Our target was a CopG family transcriptional regulator from Chloroflexota, possibly just one domain of it.

Target sequence: MAESGFAAIQRSQIEITIGELLLSSDYYMRESIVERLRHMIAHADPSLDISKLSEAAREELVEVGLLPEQ

The site was largely helical, with two tyrosines, Y27 and Y28, a basic R30, and many acidic residues, including D26, E31, E59, E60 and E63. Facing it was an antibody Fv.

Starting design: VH: QVQLQQSGAELAKPGASVNLSCKASGYTATKKQIHWVKQRPGQGLEWIGYIRIRSGLISYNQQFKDKATLTADKSSSTAYMQLSRLTYEDSSVYYCARDQYVIEHNAFIIDVWGTGTTVTVSS VL: DVLMTQIPLSLPVSLGDQASISCRSSQNFLHSNGNNRLEWYLQKPGQSPKLLIYKASILASGVPDRFSGSGSGTDFTLKISRVEAEDLGVYYCFQKGHRSNTFGSGTKLEIK

Predicted structure:
């Protein structure tokens, strides 16, 4: 399934949100950001291509348990 | 399983500095946030601070900001703590520990602890 | 700064007793989503601390159900329904705040 333009926008927003997580050391903010990521991934277009996220972003999703380990 | 390997015991003189390391090991050693905790002999636990290895972001307990310097090496998944201008009160066991997100409960927990590094400051 | 006061400092018990340990915070930890960031740890002699409870009341993996946690805001309680020998050691509460994290003073659970 080719990633739609809508899914690419969603993926870009996920990337930005992961960037916010990587820049936060406050547990309150970290928990809020991870909850937002979970929601974004759960409601993402089925064509969204996780492999097109940056390596850093995929690693962070693994670290917070939103992607399985490889 | 994830394990935290801490560097060996340190003996130092007053006024010196020591460097402690905490290396995450194992297949899933992807956690990048390391806490440091002090325990003087017969005393309670004191939170020193934490560092995110990936970004280098740090949060210090204010009581330790002039004593401890946290750094990290992203490529080796190793966190470091330098203790400076040592006094006898710095003689302690120093633990590192990591956190993990628990999705079911929307919580970061500190779930893996190192075995500690003993620092002895002695003339 | 946040102060975490534990009561009692020492709690002598007989095996099989109930035990109750209190932790009071100088600041309210209630997250806007209802999340209490209070943890309980047990440190046995010569060992690293081990997580027992997080979010004030949730048992960590592998922790027996004779342990329970309760409370919110500034007042928190750890209870052990039937103390066993492996429960002896020092209990610490630990709060995770917006910009600081603090251990309580500790409560030593020991045999009478």
């Amino acid at each position: 399934m080719a990633e739609s333009g809508f899914a690419a926008i969603q993926r870009s927003q996920i990337e930005i949100t992961i960037g916010e997580l990587l820049l936060s050391s406050d547990y309150y903010m970290r928990e809020s950001i991870v909850e937002r990521l979970r929601h974004m991934i759960a409601h993402a277009d089925p064509s969204l291509d996780i492999s097109k996220l940056s390596e850093a972003a995929r690693e962070e999703l693994v670290e917070v348990g939103l992607l399985p380990e490889q | 399983q994830v394990q935290l390997q801490q560097s060996g015991a340190e003996l130092a003189k007053p006024g010196a500095s020591v460097n402690l390391s905490c290396k995450a090991s194992g297949y899933t050693a992807t956690k990048k946030q390391i806490h440091w905790v002090k325990q003087r002999p017969g005393q309670g636990l004191e939170w020193i601070g934490y560092i995110r290895i990936r970004s280098g972001l740090i949060s210090y307990n204010q009581q330790f900001k002039d004593k401890a310097t946290l750094t990290a090496d992203k490529s080796s998944s190793t966190a470091y703590m330098q203790l400076s201008r040592l006094t006898y009160e710095d003689s302690s066991v120093y633990y590192c520990a990591r956190d993990q997100y628990v999705i079911e409960h929307n919580a970061f927990i500190i779930d893996v602890w190192g075995t500690g590094t003993t620092v002895t400051v002695s003339s | 700064d946040v102060l975490m006061t534990q009561i009692p400092l020492s709690l002598p018990v007989s095996l099989g007793d109930q035990a109750s340990i209190s932790c009071r915070s100088s600041q309210n930890f209630l997250h806007s989503n209802g999340n209490n960031r209070l943890e309980w740890y047990l440190q046995k002699p010569g060992q690293s601390p081990k997580l027992l409870i997080y979010k004030a009341s949730i048992l960590a993996s592998g922790v027996p159900d004779r342990f329970s946690g309760s409370g919110s805001g500034t007042d928190f309680t750890l209870k052990i329904s039937r103390v066993e020998a492996e429960d002896l050691g020092v209990y610490y509460c630990f709060q995770k705040g917006h910009r600081s994290n603090t251990f309580g003073s500790g409560t030593k659970l020991e045999i009478k």

We'll mark antibody residues VH or VL, numbered sequentially along each chain; unmarked residues are the target's. All structures and outcomes here were computed, and none was tested experimentally.

## Mutant 1: VL N101I

Under VL N101I, predicted binding to the target was essentially unaffected. In CDR-L3, the asparagine had only grazed target Y27. Isoleucine packed against that ring, but VH H35 lost its hydrogen bond to it, so gains and losses may have cancelled. The starting design remained our baseline, the best design so far.

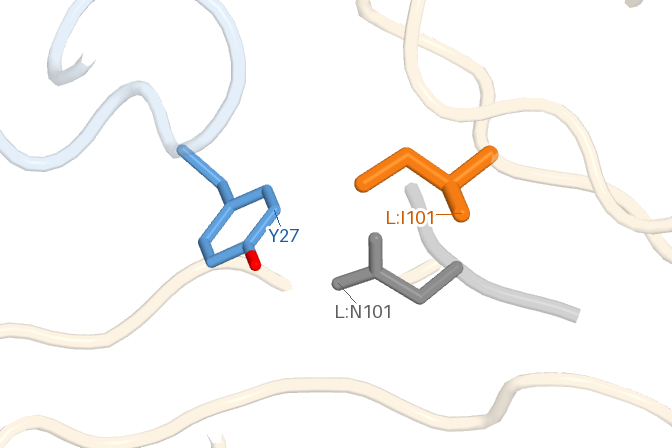
VL N101I beside target Y27, with the old side chain in gray, the new in orange and the target in blue. In every panel, a dashed line is a polar contact in that particular model; a bond that most other predictions lack is treated as absent in the text.

## Mutant 2: VH Y27E and VL G97D

VH Y27E with VL G97D was predicted to be equivalent to the baseline. The CDR-H1 tyrosine had made no lasting contact, and its replacement sat near the like charge of target E69. In CDR-L3, the aspartate lost glycine's faint touch on target D26. Neither edit was kept.

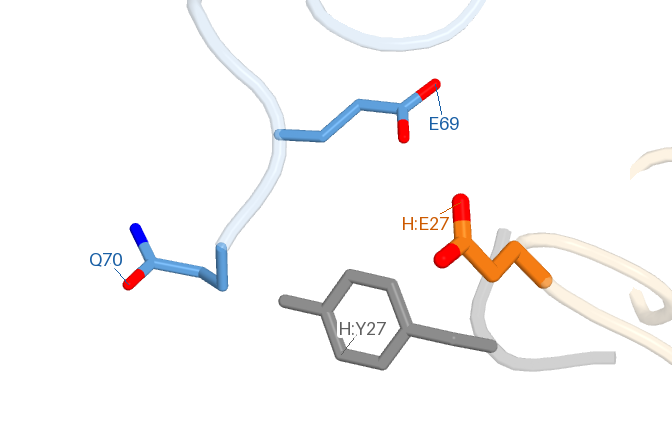
VH Y27E with target E69 and Q70.

## Mutant 3: VH Y50R

Against the target, VH Y50R made for a far worse predicted binder. This CDR-H2 tyrosine had rested on target S25 and hydrogen-bonded to its backbone. The mutant could not be placed reliably, so we can only infer that a flexible, charged chain was a poor substitute for the ring.

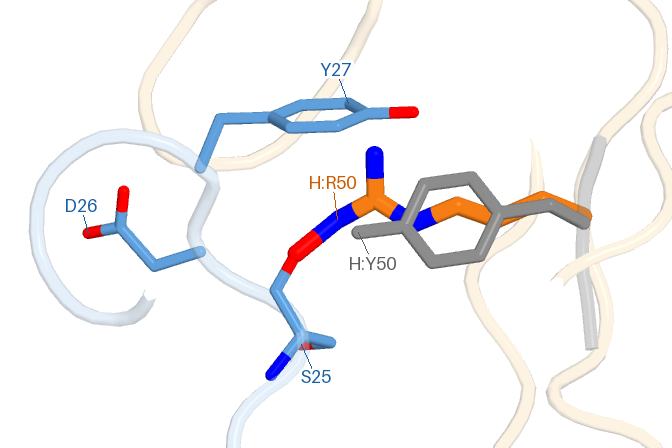
VH Y50R with target S25, D26 and Y27.

## Mutant 4: VL R37Y

Under VL R37Y, predicted binding was better. The CDR-L1 arginine had lain against target Y28 and formed a salt bridge with E31. Tyrosine packed against both and hydrogen-bonded to E31, suggesting that a ring with a polar tip suited this spot. Elsewhere, VH K31 gained a salt bridge to target E59. This became the baseline.

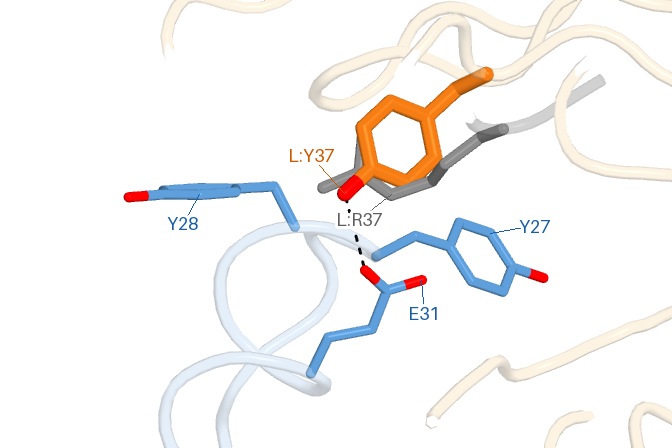
VL R37Y with target Y27, Y28 and E31.

## Mutant 5: VH F108Y

Compared with that baseline, VH F108Y was predicted to bind more strongly. Both rings, in CDR-H3, touched target Y27, R30 and V34, so their own contacts didn't explain the gain. Hydrogen bonds shifted elsewhere, with VH D99 regaining one to target Y27. The edit was carried forward.

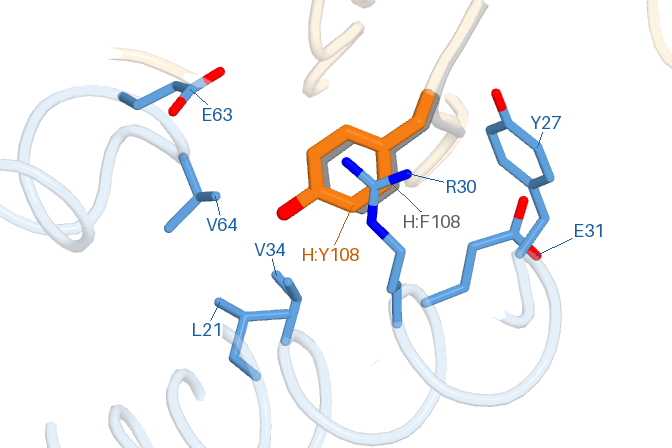
VH F108Y among target Y27, R30, E31 and V34.

## Mutant 6: VL G97R

VL G97R made for a better predicted binder. Glycine had offered no stable contact, whereas arginine reached from CDR-L3 to lie against target Y28. Nearby, VL R99 gained a salt bridge to target D26. The added reach and positive charge may both have helped, since the earlier aspartate had found no partner. This became the baseline.

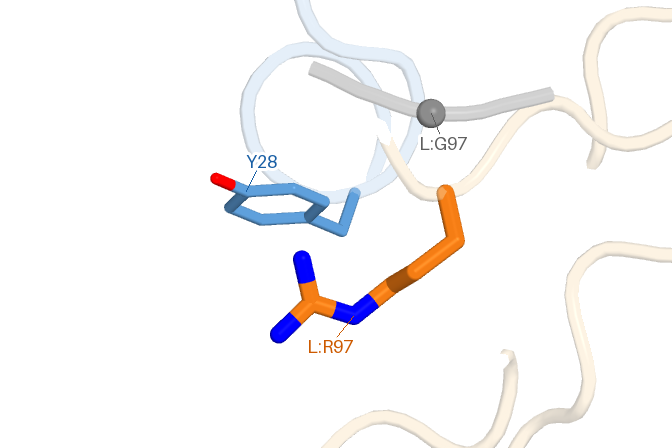
VL G97R with target Y28.

## Mutant 7: VH Y108F

Under the reversal VH Y108F, predicted binding was about the same. Phenylalanine kept the contacts with target Y27, R30 and V34 and added V64. In this background, the ring apparently mattered more than its hydroxyl. The baseline kept tyrosine.

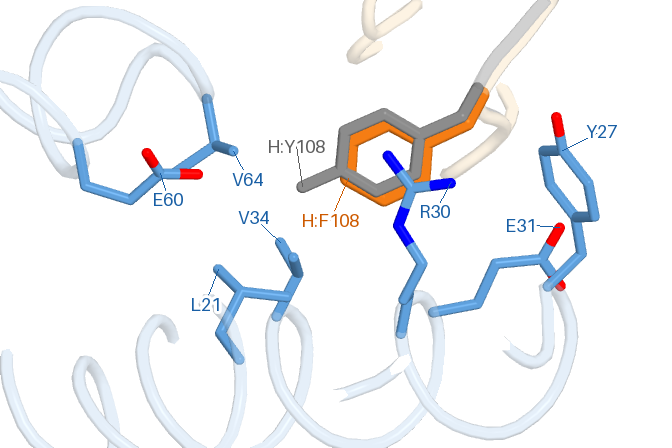
VH Y108F among target Y27, R30, V34 and V64.

## Mutant 8: VH D99Y and VL K96Q

Next to the baseline, VH D99Y with VL K96Q was predicted to be far weaker. Both positions still touched target Y27, but replacing the CDR-H3 aspartate removed its salt bridge to target R30. VH Y108 and VL Y37 also lost their packing against target Y27. The missing charge pair was a plausible cause, though neither edit was tried alone.

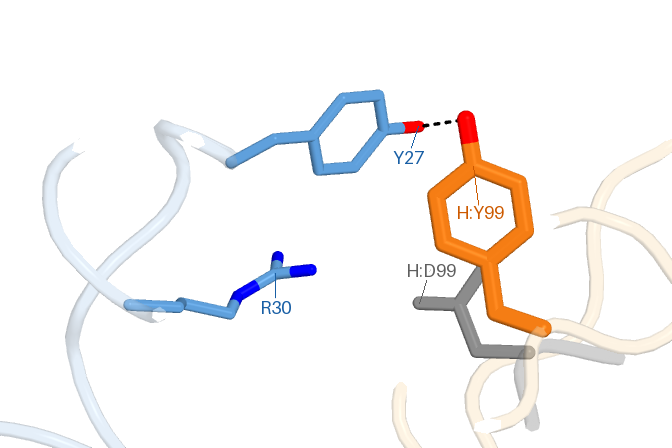
VH D99Y with target Y27 and R30.

## Mutant 9: VH Y27D and VH T30S

Together, VH Y27D and VH T30S made for an essentially unchanged binder in the predictions. The tyrosine by now leaned on target E69, a contact that aspartate gave up. Serine traded threonine's glancing touch on target E63 for one on E59. These CDR-H1 positions seemed peripheral, and the baseline stood.

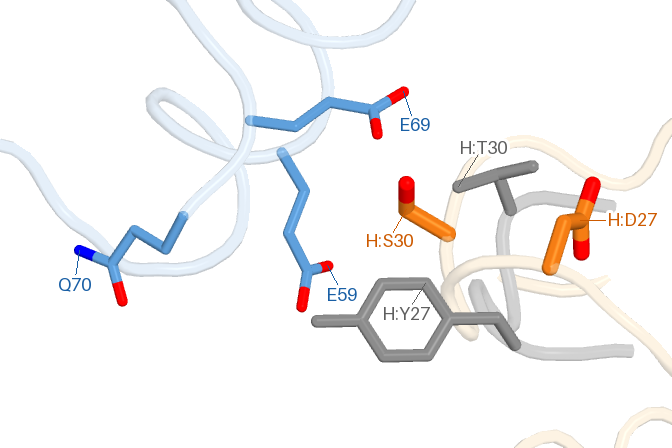
VH Y27D and VH T30S with target E59, E69 and Q70.

## Mutant 10: VL H31G

Under VL H31G, predicted binding was worse. The CDR-L1 histidine had packed against target Y28, and glycine left nothing in its place. The salt bridge from VL R99 to target D26 also disappeared. The ring probably helped to enclose Y28, and it stayed.

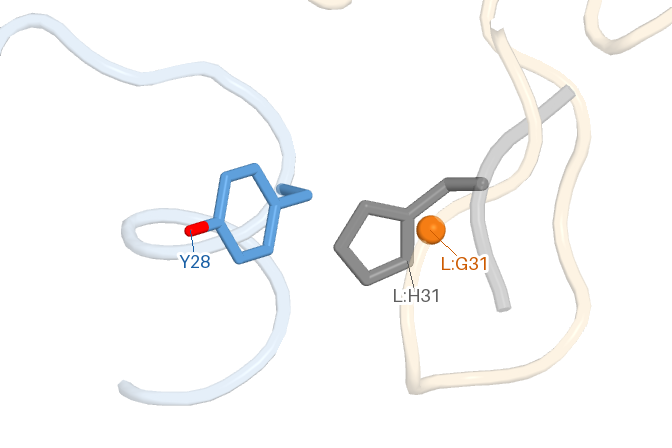
VL H31G with target Y28.

## Mutant 11: VH Y27M

VH Y27M was computed to be on a par with the baseline. Methionine only brushed target E69, where tyrosine had packed, again suggesting that this contact counted for little. The edit was dropped.

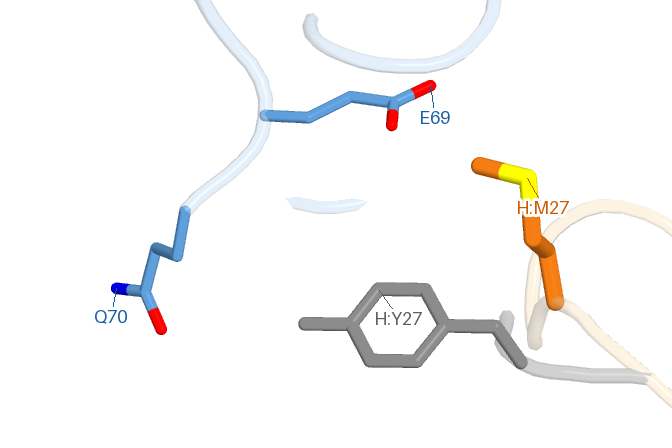
VH Y27M with target E69 and Q70.

## Mutant 12: VH R54D

Against the target, VH R54D left the binder about unchanged in the predictions. This CDR-H2 arginine had touched target A56 and paired with E59, while aspartate sat near the negative charge of E60. A new hydrogen bond from VH T28 to target E63 may have compensated, but the contacts didn't fully explain the tolerance. Arginine stayed.

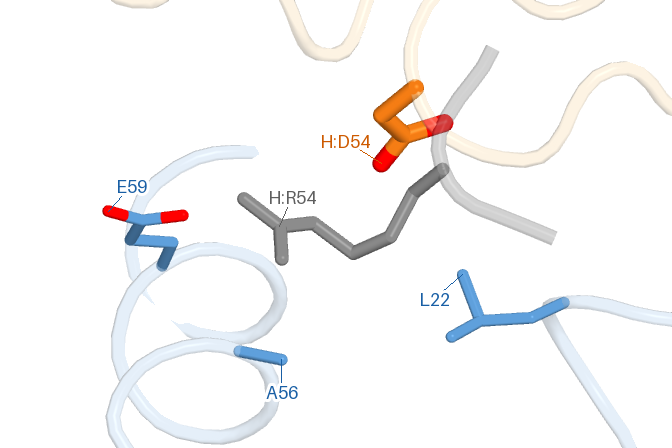
VH R54D with target L22, A56 and E59.

## Mutant 13: VH Y27N

Under VH Y27N, modelled binding was essentially unaffected. The smaller, polar asparagine kept only a trace of tyrosine's contact with target E69, and the baseline stood.

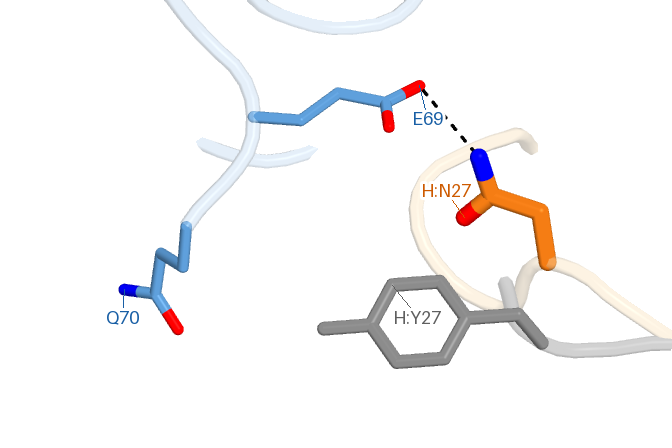
VH Y27N with target E69 and Q70.

## Mutant 14: VH I53A and VL N33D

Relative to the baseline, VH I53A with VL N33D was predicted to be stronger. Neither side chain at VH 53, in CDR-H2, held on to the target. In CDR-L1, asparagine had skimmed target Y28 and E31, and aspartate skimmed only Y28.

The neighbours rearranged, however. VH R52 gained a hydrogen bond to the backbone of target L22 and packing against R30, while VH R54 took over its salt bridge to target E60. The benefit may therefore have been indirect, and we can't assign it to either edit. Both were carried forward.

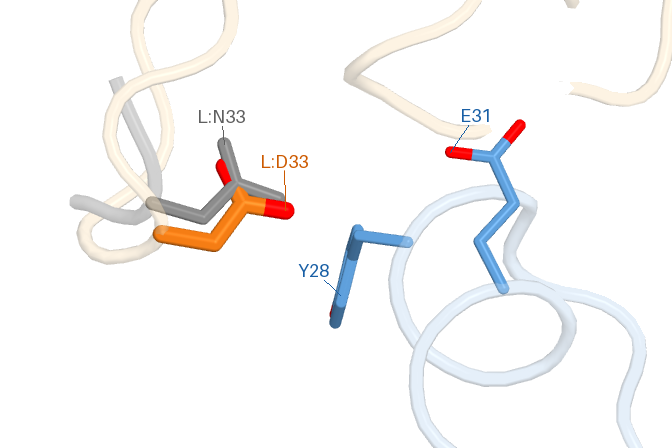
VL N33D with target Y28 and E31.

## Mutant 15: VH Y108R

VH Y108R made for a far worse predicted binder. Tyrosine had nestled among target Y27, R30, E31 and V34, and with arginine no trustworthy complex emerged. Since phenylalanine had also served here, the likely trouble was losing the ring while bringing positive charge close to target R30.

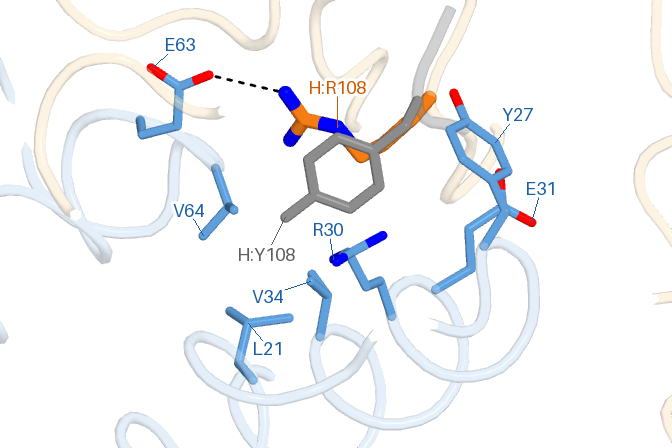
VH Y108R among target Y27, R30, E31 and V34.

## What the predictions favored

The best design was mutant 14, predicted to be far better than the start, with a confidently modelled interface. It carried VH I53A, VH F108Y, VL N33D, VL R37Y and VL G97R.

Final design: VH: QVQLQQSGAELAKPGASVNLSCKASGYTATKKQIHWVKQRPGQGLEWIGYIRARSGLISYNQQFKDKATLTADKSSSTAYMQLSRLTYEDSSVYYCARDQYVIEHNAYIIDVWGTGTTVTVSS VL: DVLMTQIPLSLPVSLGDQASISCRSSQNFLHSDGNNYLEWYLQKPGQSPKLLIYKASILASGVPDRFSGSGSGTDFTLKISRVEAEDLGVYYCFQKRHRSNTFGSGTKLEIK

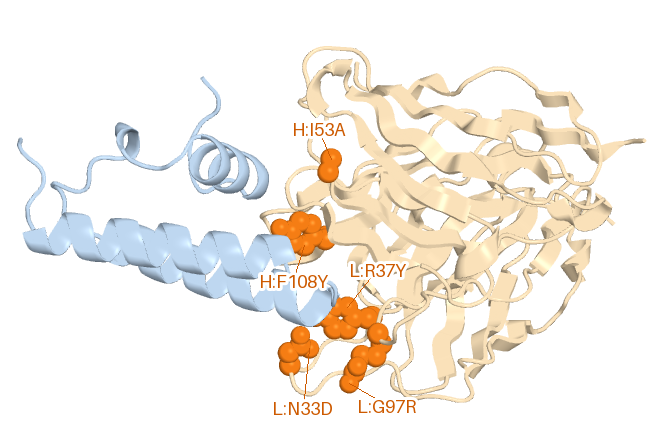
The final complex, with the target in pale blue, the binder in pale orange and side chains that differ from the start as orange spheres.

So what did this target want? At the centre, the predictions favored an aromatic ring at VH 108 against target Y27, R30 and V34, tyrosine at VH 50 on target S25, and probably aspartate at VH 99 to pair with target R30. Around target Y28, they favored side chains large enough to pack: histidine at VL 31, arginine at VL 97, and tyrosine at VL 37, which also hydrogen-bonded to target E31. Alanine at VH 53 and aspartate at VL 33 were favored as a pair.

VH 27 tolerated varied chemistry, and VH 54 even a charge reversal. What the predictions counselled against was putting arginine at VH 50 or VH 108, stripping the side chain from VL 31, or combining VH D99Y with VL K96Q.